Q: The target is an HMA domain-containing protein from Pseudomonadota, and the binder is an antibody Fv.

The target sequence is: MQRYKIEDMTCGHCASTVERAIRGVDPTAAIKVDLGTKEVSVETATNRAAIAEALDAAGYKSLPL

The starting design is: VH: EVQLVQSGAEVKKPGASVKVSCKASGYSFRYIFFHWVRQAPGQGLEWIGGILFGHSLKFYRRKFQGRVTMTADTSTSTVYMELSSLRSEDTAVYYCARDDPEHDYALNYWGQGTLVTVSS VL: DVQVTQSPSSLSASVGDRVTITCRSSQSLEESYGNYHLSWYLHKPGKAPQLLIYEISKRASGVPDRFSGSGSGTDFTLTISSLQPEDFATYYCQQSDGHRWTFGQGTKVEIK

Co-folded model of the target and the binder:
Amino acid sequence: MQRYKIEDMTCGHCASTVERAIRGVDPTAAIKVDLGTKEVSVETATNRAAIAEALDAAGYKSLPL
Amino acid sequence: EVQLVQSGAEVKKPGASVKVSCKASGYSFRYIFFHWVRQAPGQGLEWIGGILFGHSLKFYRRKFQGRVTMTADTSTSTVYMELSSLRSEDTAVYYCARDDPEHDYALNYWGQGTLVTVSS
Amino acid sequence: DVQVTQSPSSLSASVGDRVTITCRSSQSLEESYGNYHLSWYLHKPGKAPQLLIYEISKRASGVPDRFSGSGSGTDFTLTISSLQPEDFATYYCQQSDGHRWTFGQGTKVEIK
């Protein structure tokens, strides 16, 4: 389970964009978004660097938790 | 109001490239995907790929990887699709479409379509 | 990739008929936290496609209530409760997992 803080993830459409970016590297990832805390939890075999790179490609800076 | 206006019809020879434009009007395009979908004569709709407007995230259907490039110009609110190494089977109407925040994962706004004809 | 297959490929119907079109996906669309999405479109020659149904069962704005969607897992249905003259068109289902988008092959609804 990987967790990330994404300060710019402020709306439902932002959340769906984050989800799409992550699924671009792992189509089978289980993803939970909490807009209140601006956190995303990812169940994936993909390494943290690849996830962070995908989020950055979508314009979202992320902080691993 | 969201409107998508595409460039005009094109006639190309086999082996050439085509670049179709889609000018968007409306609200901010940050974090909005634009998609390209085509329909060849007598065929169904075929998704080609999508681009996150103003960012580097792109998805292409595997069939088109290596031949398609999607780009965006934020200063003109325009997205582009370039298809290279054209063949006669690439003759189709090419549509741009985009997401809608209220209809996630669906294509609620569509351009008028651009006919691309590939013939000798 | 998830594939979607429509049935029938075409049908003939009269104004006032109830029409049912099915869409079957190659994988369950409820795989993880509802991460897969299914939509229906209407398409007429010379016009852009029109979104009818999103998220399996929700009507897009301005879509008449004679259109309804249902289903779960791998089997999904578009129903037109009373066919109108403007409903003769080709209908497509479409799925997306967020990064890949797939249309069914289409179902042509023709006047009998």

How does this design sit on the target?

A: Every structure and binding outcome here is computed rather than measured. Numbering is sequential along each chain.

The heavy chain makes most of the contacts. Heavy-chain Phe33, Phe59 and Tyr105 surround target Arg20, which forms a salt bridge with heavy-chain Asp99. CDR-H2 lies against target Ala57, Ala58 and Gly59, where a helix ends, while CDR-H1 and CDR-H3 meet target His13. The light chain reaches target Arg23 and nearby residues.

Q: What happens on changing light-chain asparagine 35 to glutamate, in CDR-L1?

A: Predicted affinity is about the same, so the starting design stays. The asparagine hydrogen-bonds to target Arg23, whereas the glutamate finds no lasting partner. Light-chain Glu31 gains a salt bridge to that arginine, which may offset the loss.

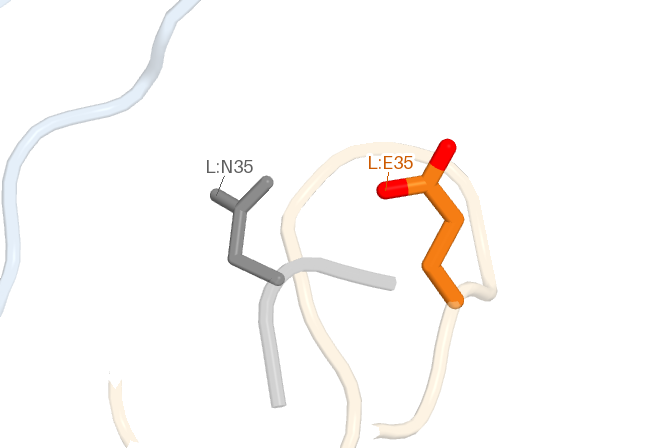
Light-chain asparagine 35 to glutamate appears with the old binder laid onto the new pose, old side chain gray and new orange; target residues, blue in close-ups, are too distant to draw. Here and below, any dashes link polar atoms that lie close in one sampled model; the text follows the consensus of the predictions, so the two can differ.

Q: How about heavy-chain tyrosine 31 to leucine, in CDR-H1, with heavy-chain histidine 55 to serine, in CDR-H2?

A: The pair is expected to hurt and is dropped. The tyrosine has hydrogen bonds with target His13 and Gly59 and rests against target Tyr60, while the histidine covers target Ala58 and Gly59. The variant cannot be placed reliably, so its contacts are unknown, and neither change can be singled out.

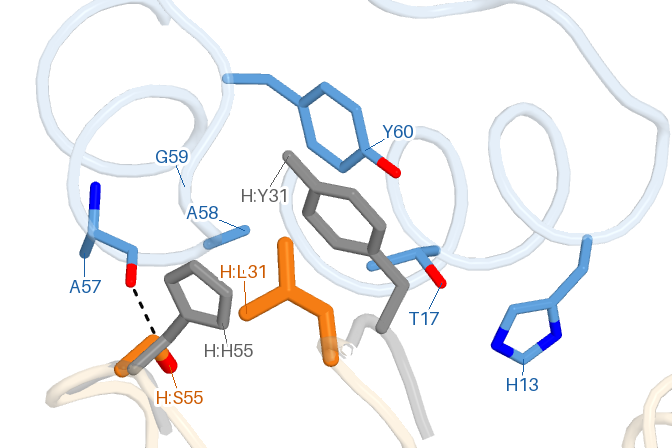
Heavy-chain tyrosine 31 to leucine and histidine 55 to serine are shown near target His13, Ala58, Gly59 and Tyr60.

Q: And light-chain glycine 98 to serine, in CDR-L3?

A: By the model, this variant is less likely to bind, so glycine stays. The glycine only grazes target Arg20, and the serine variant has no dependable pose. The contacts do not explain the result.

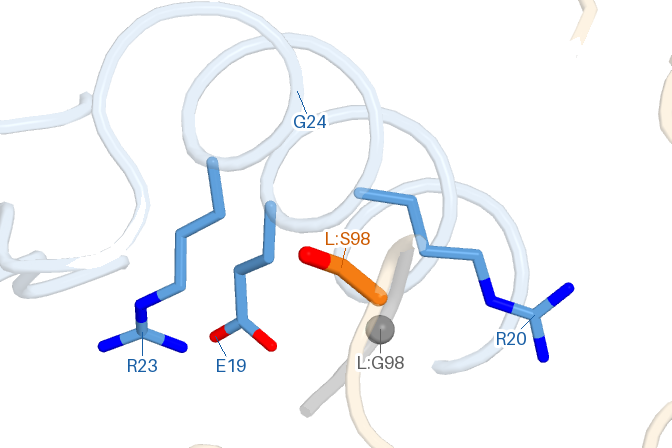
Light-chain glycine 98 to serine is shown with target Glu19, Arg20, Arg23 and Gly24.

Q: What about its neighbour, light-chain histidine 99 to glutamine?

A: Predicted affinity is lower, and histidine is retained. It lies against target Arg23, Gly24 and Pro27, where a helix runs into a loop. A flat ring may cover that surface better than a flexible amide, though the variant's placement is too uncertain to confirm this.

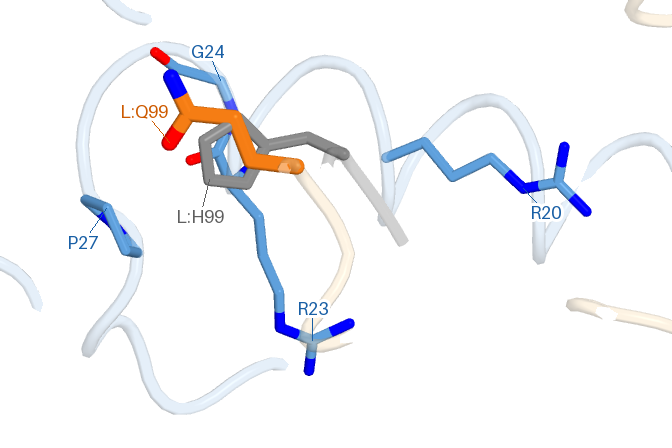
Light-chain histidine 99 to glutamine is laid onto the earlier pose, beside target Arg20, Arg23, Gly24 and Pro27.

Q: In CDR-H3, how does heavy-chain aspartate 99 to glutamate fare?

A: It is expected to help, making this the best design so far. Both side chains form a salt bridge with target Arg20, and heavy-chain Tyr105 loses its hydrogen bond to target Glu19. Glutamate's extra methylene may let the charges meet more comfortably, but the contacts alone do not explain the gain.

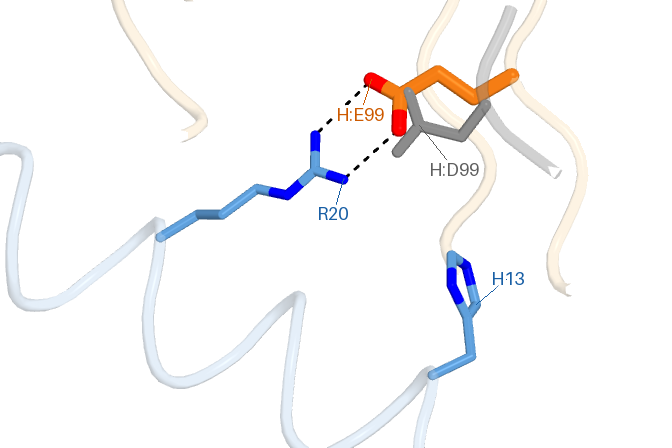
Heavy-chain aspartate 99 to glutamate is shown with target His13 and Arg20.

Q: Building on that, what does heavy-chain histidine 55 to isoleucine do?

A: It lowers predicted affinity and is not kept. Histidine touches target Ala58 and Gly59, but isoleucine reaches only the alanine. Heavy-chain Ser56 also loses its backbone hydrogen bond with target Ala57, and heavy-chain Leu57 leaves target Ala58. The branched side chain may unsettle CDR-H2, apparently outweighing CDR-H3 contacts gained with target Ser16 and Glu19.

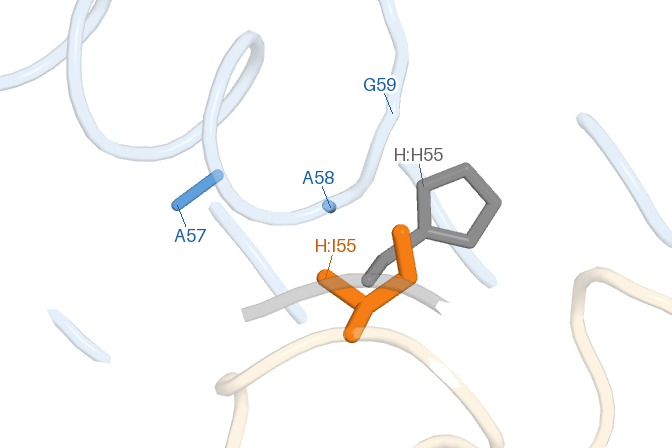
Heavy-chain histidine 55 to isoleucine is shown with target Ala57, Ala58 and Gly59.

Q: Suppose we change heavy-chain leucine 57 to isoleucine, in CDR-H2, and heavy-chain proline 101 to tyrosine, in CDR-H3?

A: Together they are expected to hurt, so neither is kept. Isoleucine still touches target Ala21, but loses leucine's packing against target Ala57 and Ala58 and its backbone hydrogen bond. Heavy-chain His55 also slips off target Gly59. The tyrosine meets target His13, as proline does. The losses point to CDR-H2, although the changes are not separated.

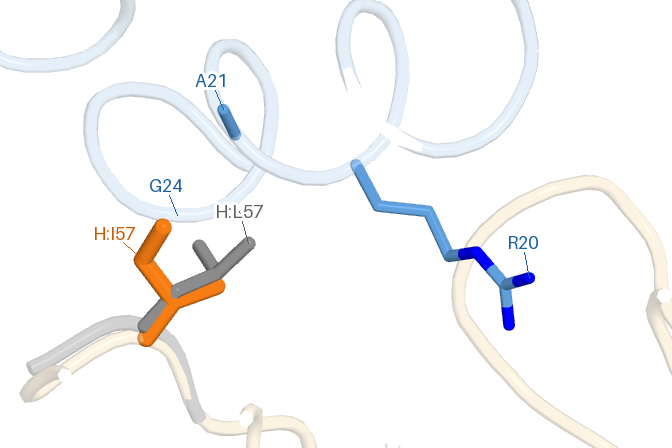
Heavy-chain leucine 57 to isoleucine appears with the old binder laid onto the new pose, near target Arg20, Ala21 and Gly24.

Q: What of heavy-chain phenylalanine 33 to glutamine, in CDR-H1?

A: Predicted affinity is far lower, so phenylalanine remains. Its ring lies against target Arg20, and with glutamine no trustworthy pose emerges. Aromatic faces suit arginine's flat, charged group, which may be what glutamine fails to replace.

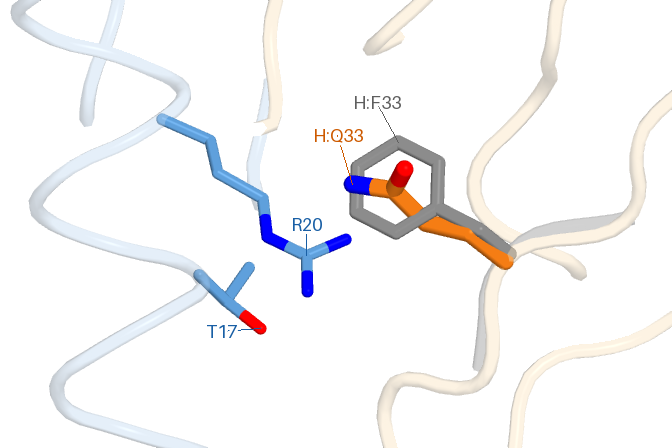
Heavy-chain phenylalanine 33 to glutamine is shown with target Thr17 and Arg20.

Q: And heavy-chain arginine 30 to glutamine, in CDR-H1, with light-chain glycine 98 to arginine?

A: Predicted binding is essentially unchanged, and neither is carried forward. Heavy-chain Arg30 only brushes target Asp8, and glutamine makes no consistent contact. The light-chain change trades a faint touch on target Arg20 for one on Pro27. Both positions appear to lie at the edge of the interface.

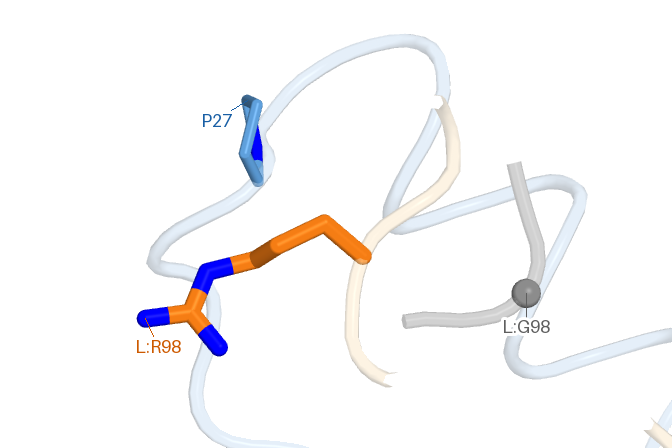
Light-chain glycine 98 to arginine appears with the old binder laid onto the new pose, near target Pro27.

Q: What follows from heavy-chain tyrosine 31 to asparagine?

A: The model finds this variant more likely to bind, and it becomes the best design so far. The backbone hydrogen bond to target His13 survives, while the contacts with target Gly59 and Tyr60 disappear. Heavy-chain Pro101 also eases away from target His13. The tyrosine ring seems dispensable, but these losses do not explain the improvement.

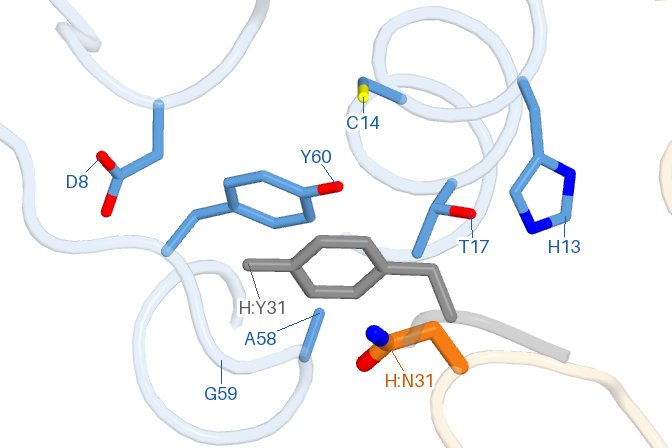
Heavy-chain tyrosine 31 to asparagine is shown with target residues including His13, Gly59 and Tyr60.

Q: With that asparagine in place, how does heavy-chain histidine 55 to serine do alone?

A: It is expected to hurt, so histidine stays. Serine keeps contact with target Ala58 and adds a hydrogen bond to the backbone of target Ala57, but loses target Gly59. Heavy-chain Leu57 stops packing against target Ala57, though heavy-chain Pro101 regains target His13. As with isoleucine, the histidine ring seems to seat this loop better than its replacement does.

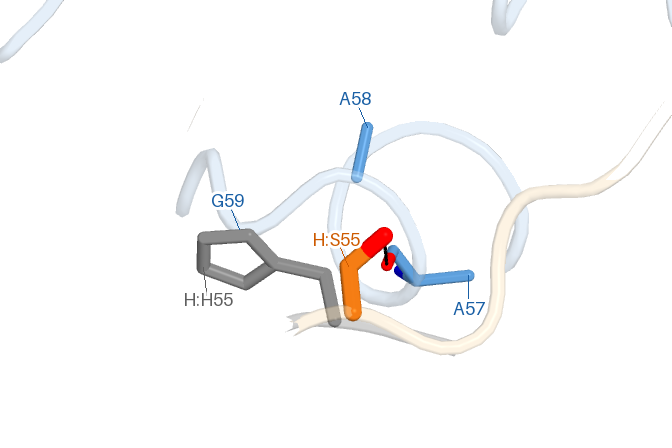
Heavy-chain histidine 55 to serine is shown with target Ala57, Ala58 and Gly59.

Q: What about heavy-chain serine 56 to arginine, in CDR-H2, with light-chain glutamate 30 to serine, in CDR-L1?

A: Predicted affinity is higher, and both changes enter the best design so far. Arginine keeps serine's backbone hydrogen bond with target Ala57 and packs against that residue, as heavy-chain Leu57 ceases to. It also forms salt bridges with target Glu53 and Asp56 on the same helix. Light-chain position 30 has no steady contact before or after. The charge pairing is the likelier cause, but no variant isolates it.

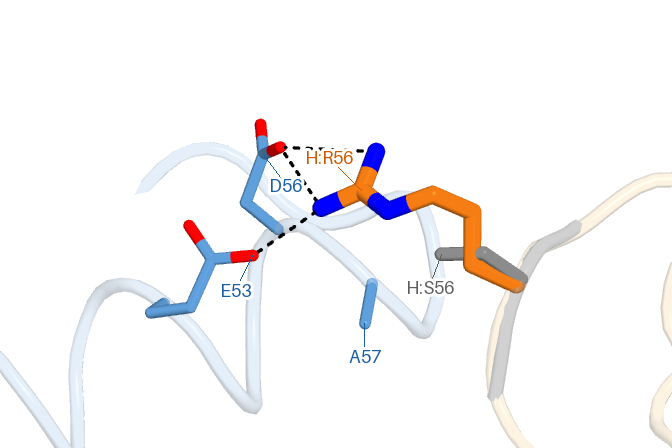
Heavy-chain serine 56 to arginine is shown with target Glu53, Asp56 and Ala57.

Q: How do heavy-chain leucine 57 to aspartate and heavy-chain tyrosine 105 to phenylalanine, in CDR-H3, fare together?

A: This variant is far less likely to bind, by the model, and is set aside. Aspartate keeps the backbone hydrogen bond and touches target Ala58, but loses target Ala21. Phenylalanine stays against target Arg20 but lacks tyrosine's hydrogen bond to target Ser16. Heavy-chain Phe59 leaves target Arg20 and Gly24, and light-chain His99 leaves target Arg23, while light-chain Arg100 gains target Arg23 and Pro27. A charge among alanines is plausibly costly, though the missing hydroxyl may also matter.

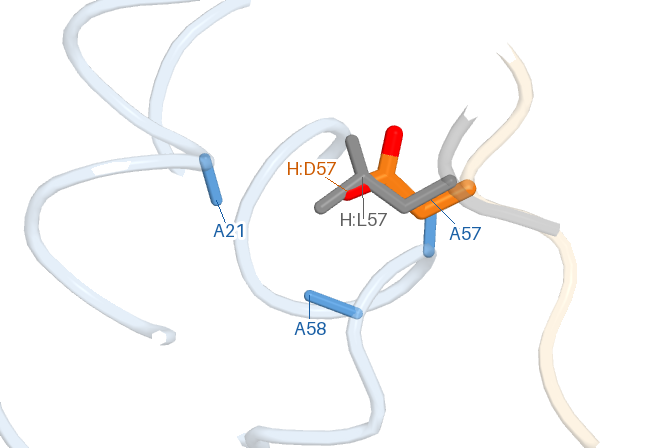
Heavy-chain leucine 57 to aspartate is shown with target Ala21, Ala57 and Ala58.

Q: And heavy-chain phenylalanine 33 to asparagine with heavy-chain leucine 52 to asparagine, in CDR-H2?

A: They are expected to hurt greatly, and both are dropped. The phenylalanine rests on target Arg20 and the leucine on target Ala58, whereas the variant has no reliable placement. Small polar amides probably cannot supply that packing. This agrees with the glutamine result at heavy-chain position 33, but leaves the leucine's share unknown.

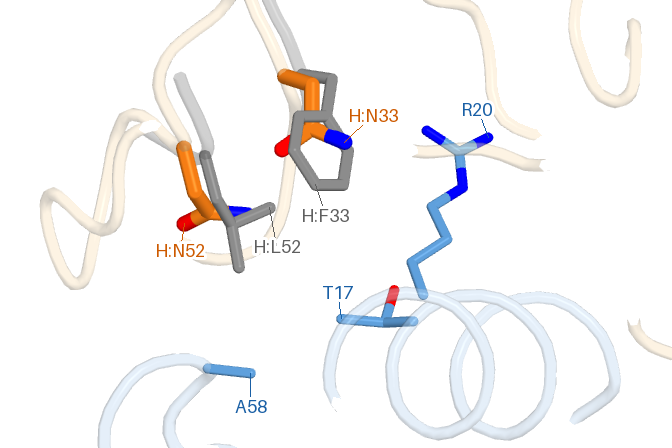
Heavy-chain phenylalanine 33 to asparagine and leucine 52 to asparagine are laid onto the earlier pose, near target Thr17, Arg20 and Ala58.

Q: What happens with heavy-chain proline 101 to threonine and light-chain glycine 98 to tryptophan?

A: Predicted affinity stays roughly level, so neither is adopted. Threonine settles against target His13 and tryptophan against target Arg23, which the old residues only skim. However, light-chain His99 loses target Arg23 and Gly24, so gains and losses may cancel.

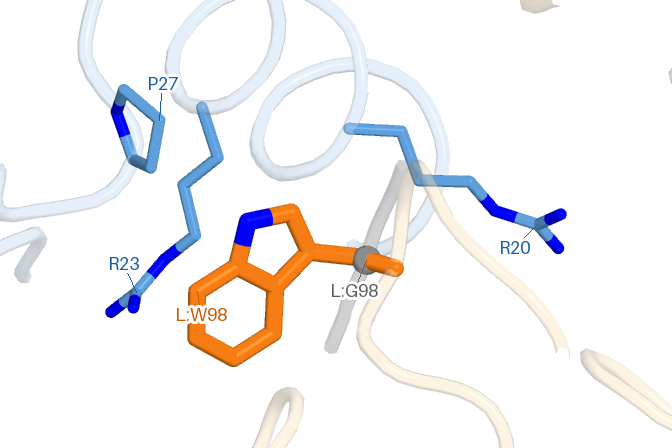
Light-chain glycine 98 to tryptophan is shown with target Arg20, Arg23 and Pro27.

Q: Which design is best overall?

A: It carries heavy-chain tyrosine 31 to asparagine, serine 56 to arginine and aspartate 99 to glutamate, plus light-chain glutamate 30 to serine. Its predicted affinity is far higher than the starting design's, with moderate confidence in the modelled interface.

Its sequence is: VH: EVQLVQSGAEVKKPGASVKVSCKASGYSFRNIFFHWVRQAPGQGLEWIGGILFGHRLKFYRRKFQGRVTMTADTSTSTVYMELSSLRSEDTAVYYCAREDPEHDYALNYWGQGTLVTVSS VL: DVQVTQSPSSLSASVGDRVTITCRSSQSLSESYGNYHLSWYLHKPGKAPQLLIYEISKRASGVPDRFSGSGSGTDFTLTISSLQPEDFATYYCQQSDGHRWTFGQGTKVEIK

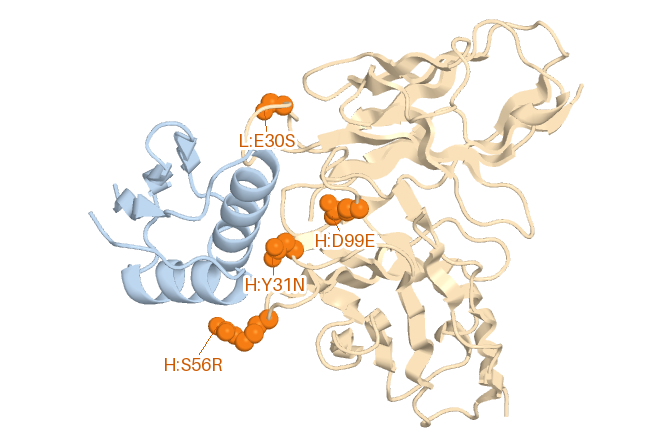
The whole final complex shows the target in pale blue and the binder in pale orange, with side chains that differ from the start as orange spheres.

Q: What does this target want from a binder?

A: Around target Arg20, the predictions favor aromatic rings, especially heavy-chain Phe33, and a salt bridge from heavy-chain Glu99. Over target Ala21, Ala58 and Gly59, they favor packing by heavy-chain Leu52, His55 and Leu57, with backbone hydrogen bonds to target Ala57. Heavy-chain Arg56 appears to suit the acidic target Glu53 and Asp56. Heavy-chain Asn31, Asp104 and Tyr105 supply hydrogen bonds around target His13 and Ser16, while light-chain His99 covers target Arg23, Gly24 and Pro27.

The predictions disfavor amides at heavy-chain position 33, isoleucine or serine at heavy-chain 55, serine at light-chain 98 and glutamine at light-chain 99. Replacing heavy-chain Leu57, particularly with an acid, also looks unfavorable, though that evidence comes only from paired changes.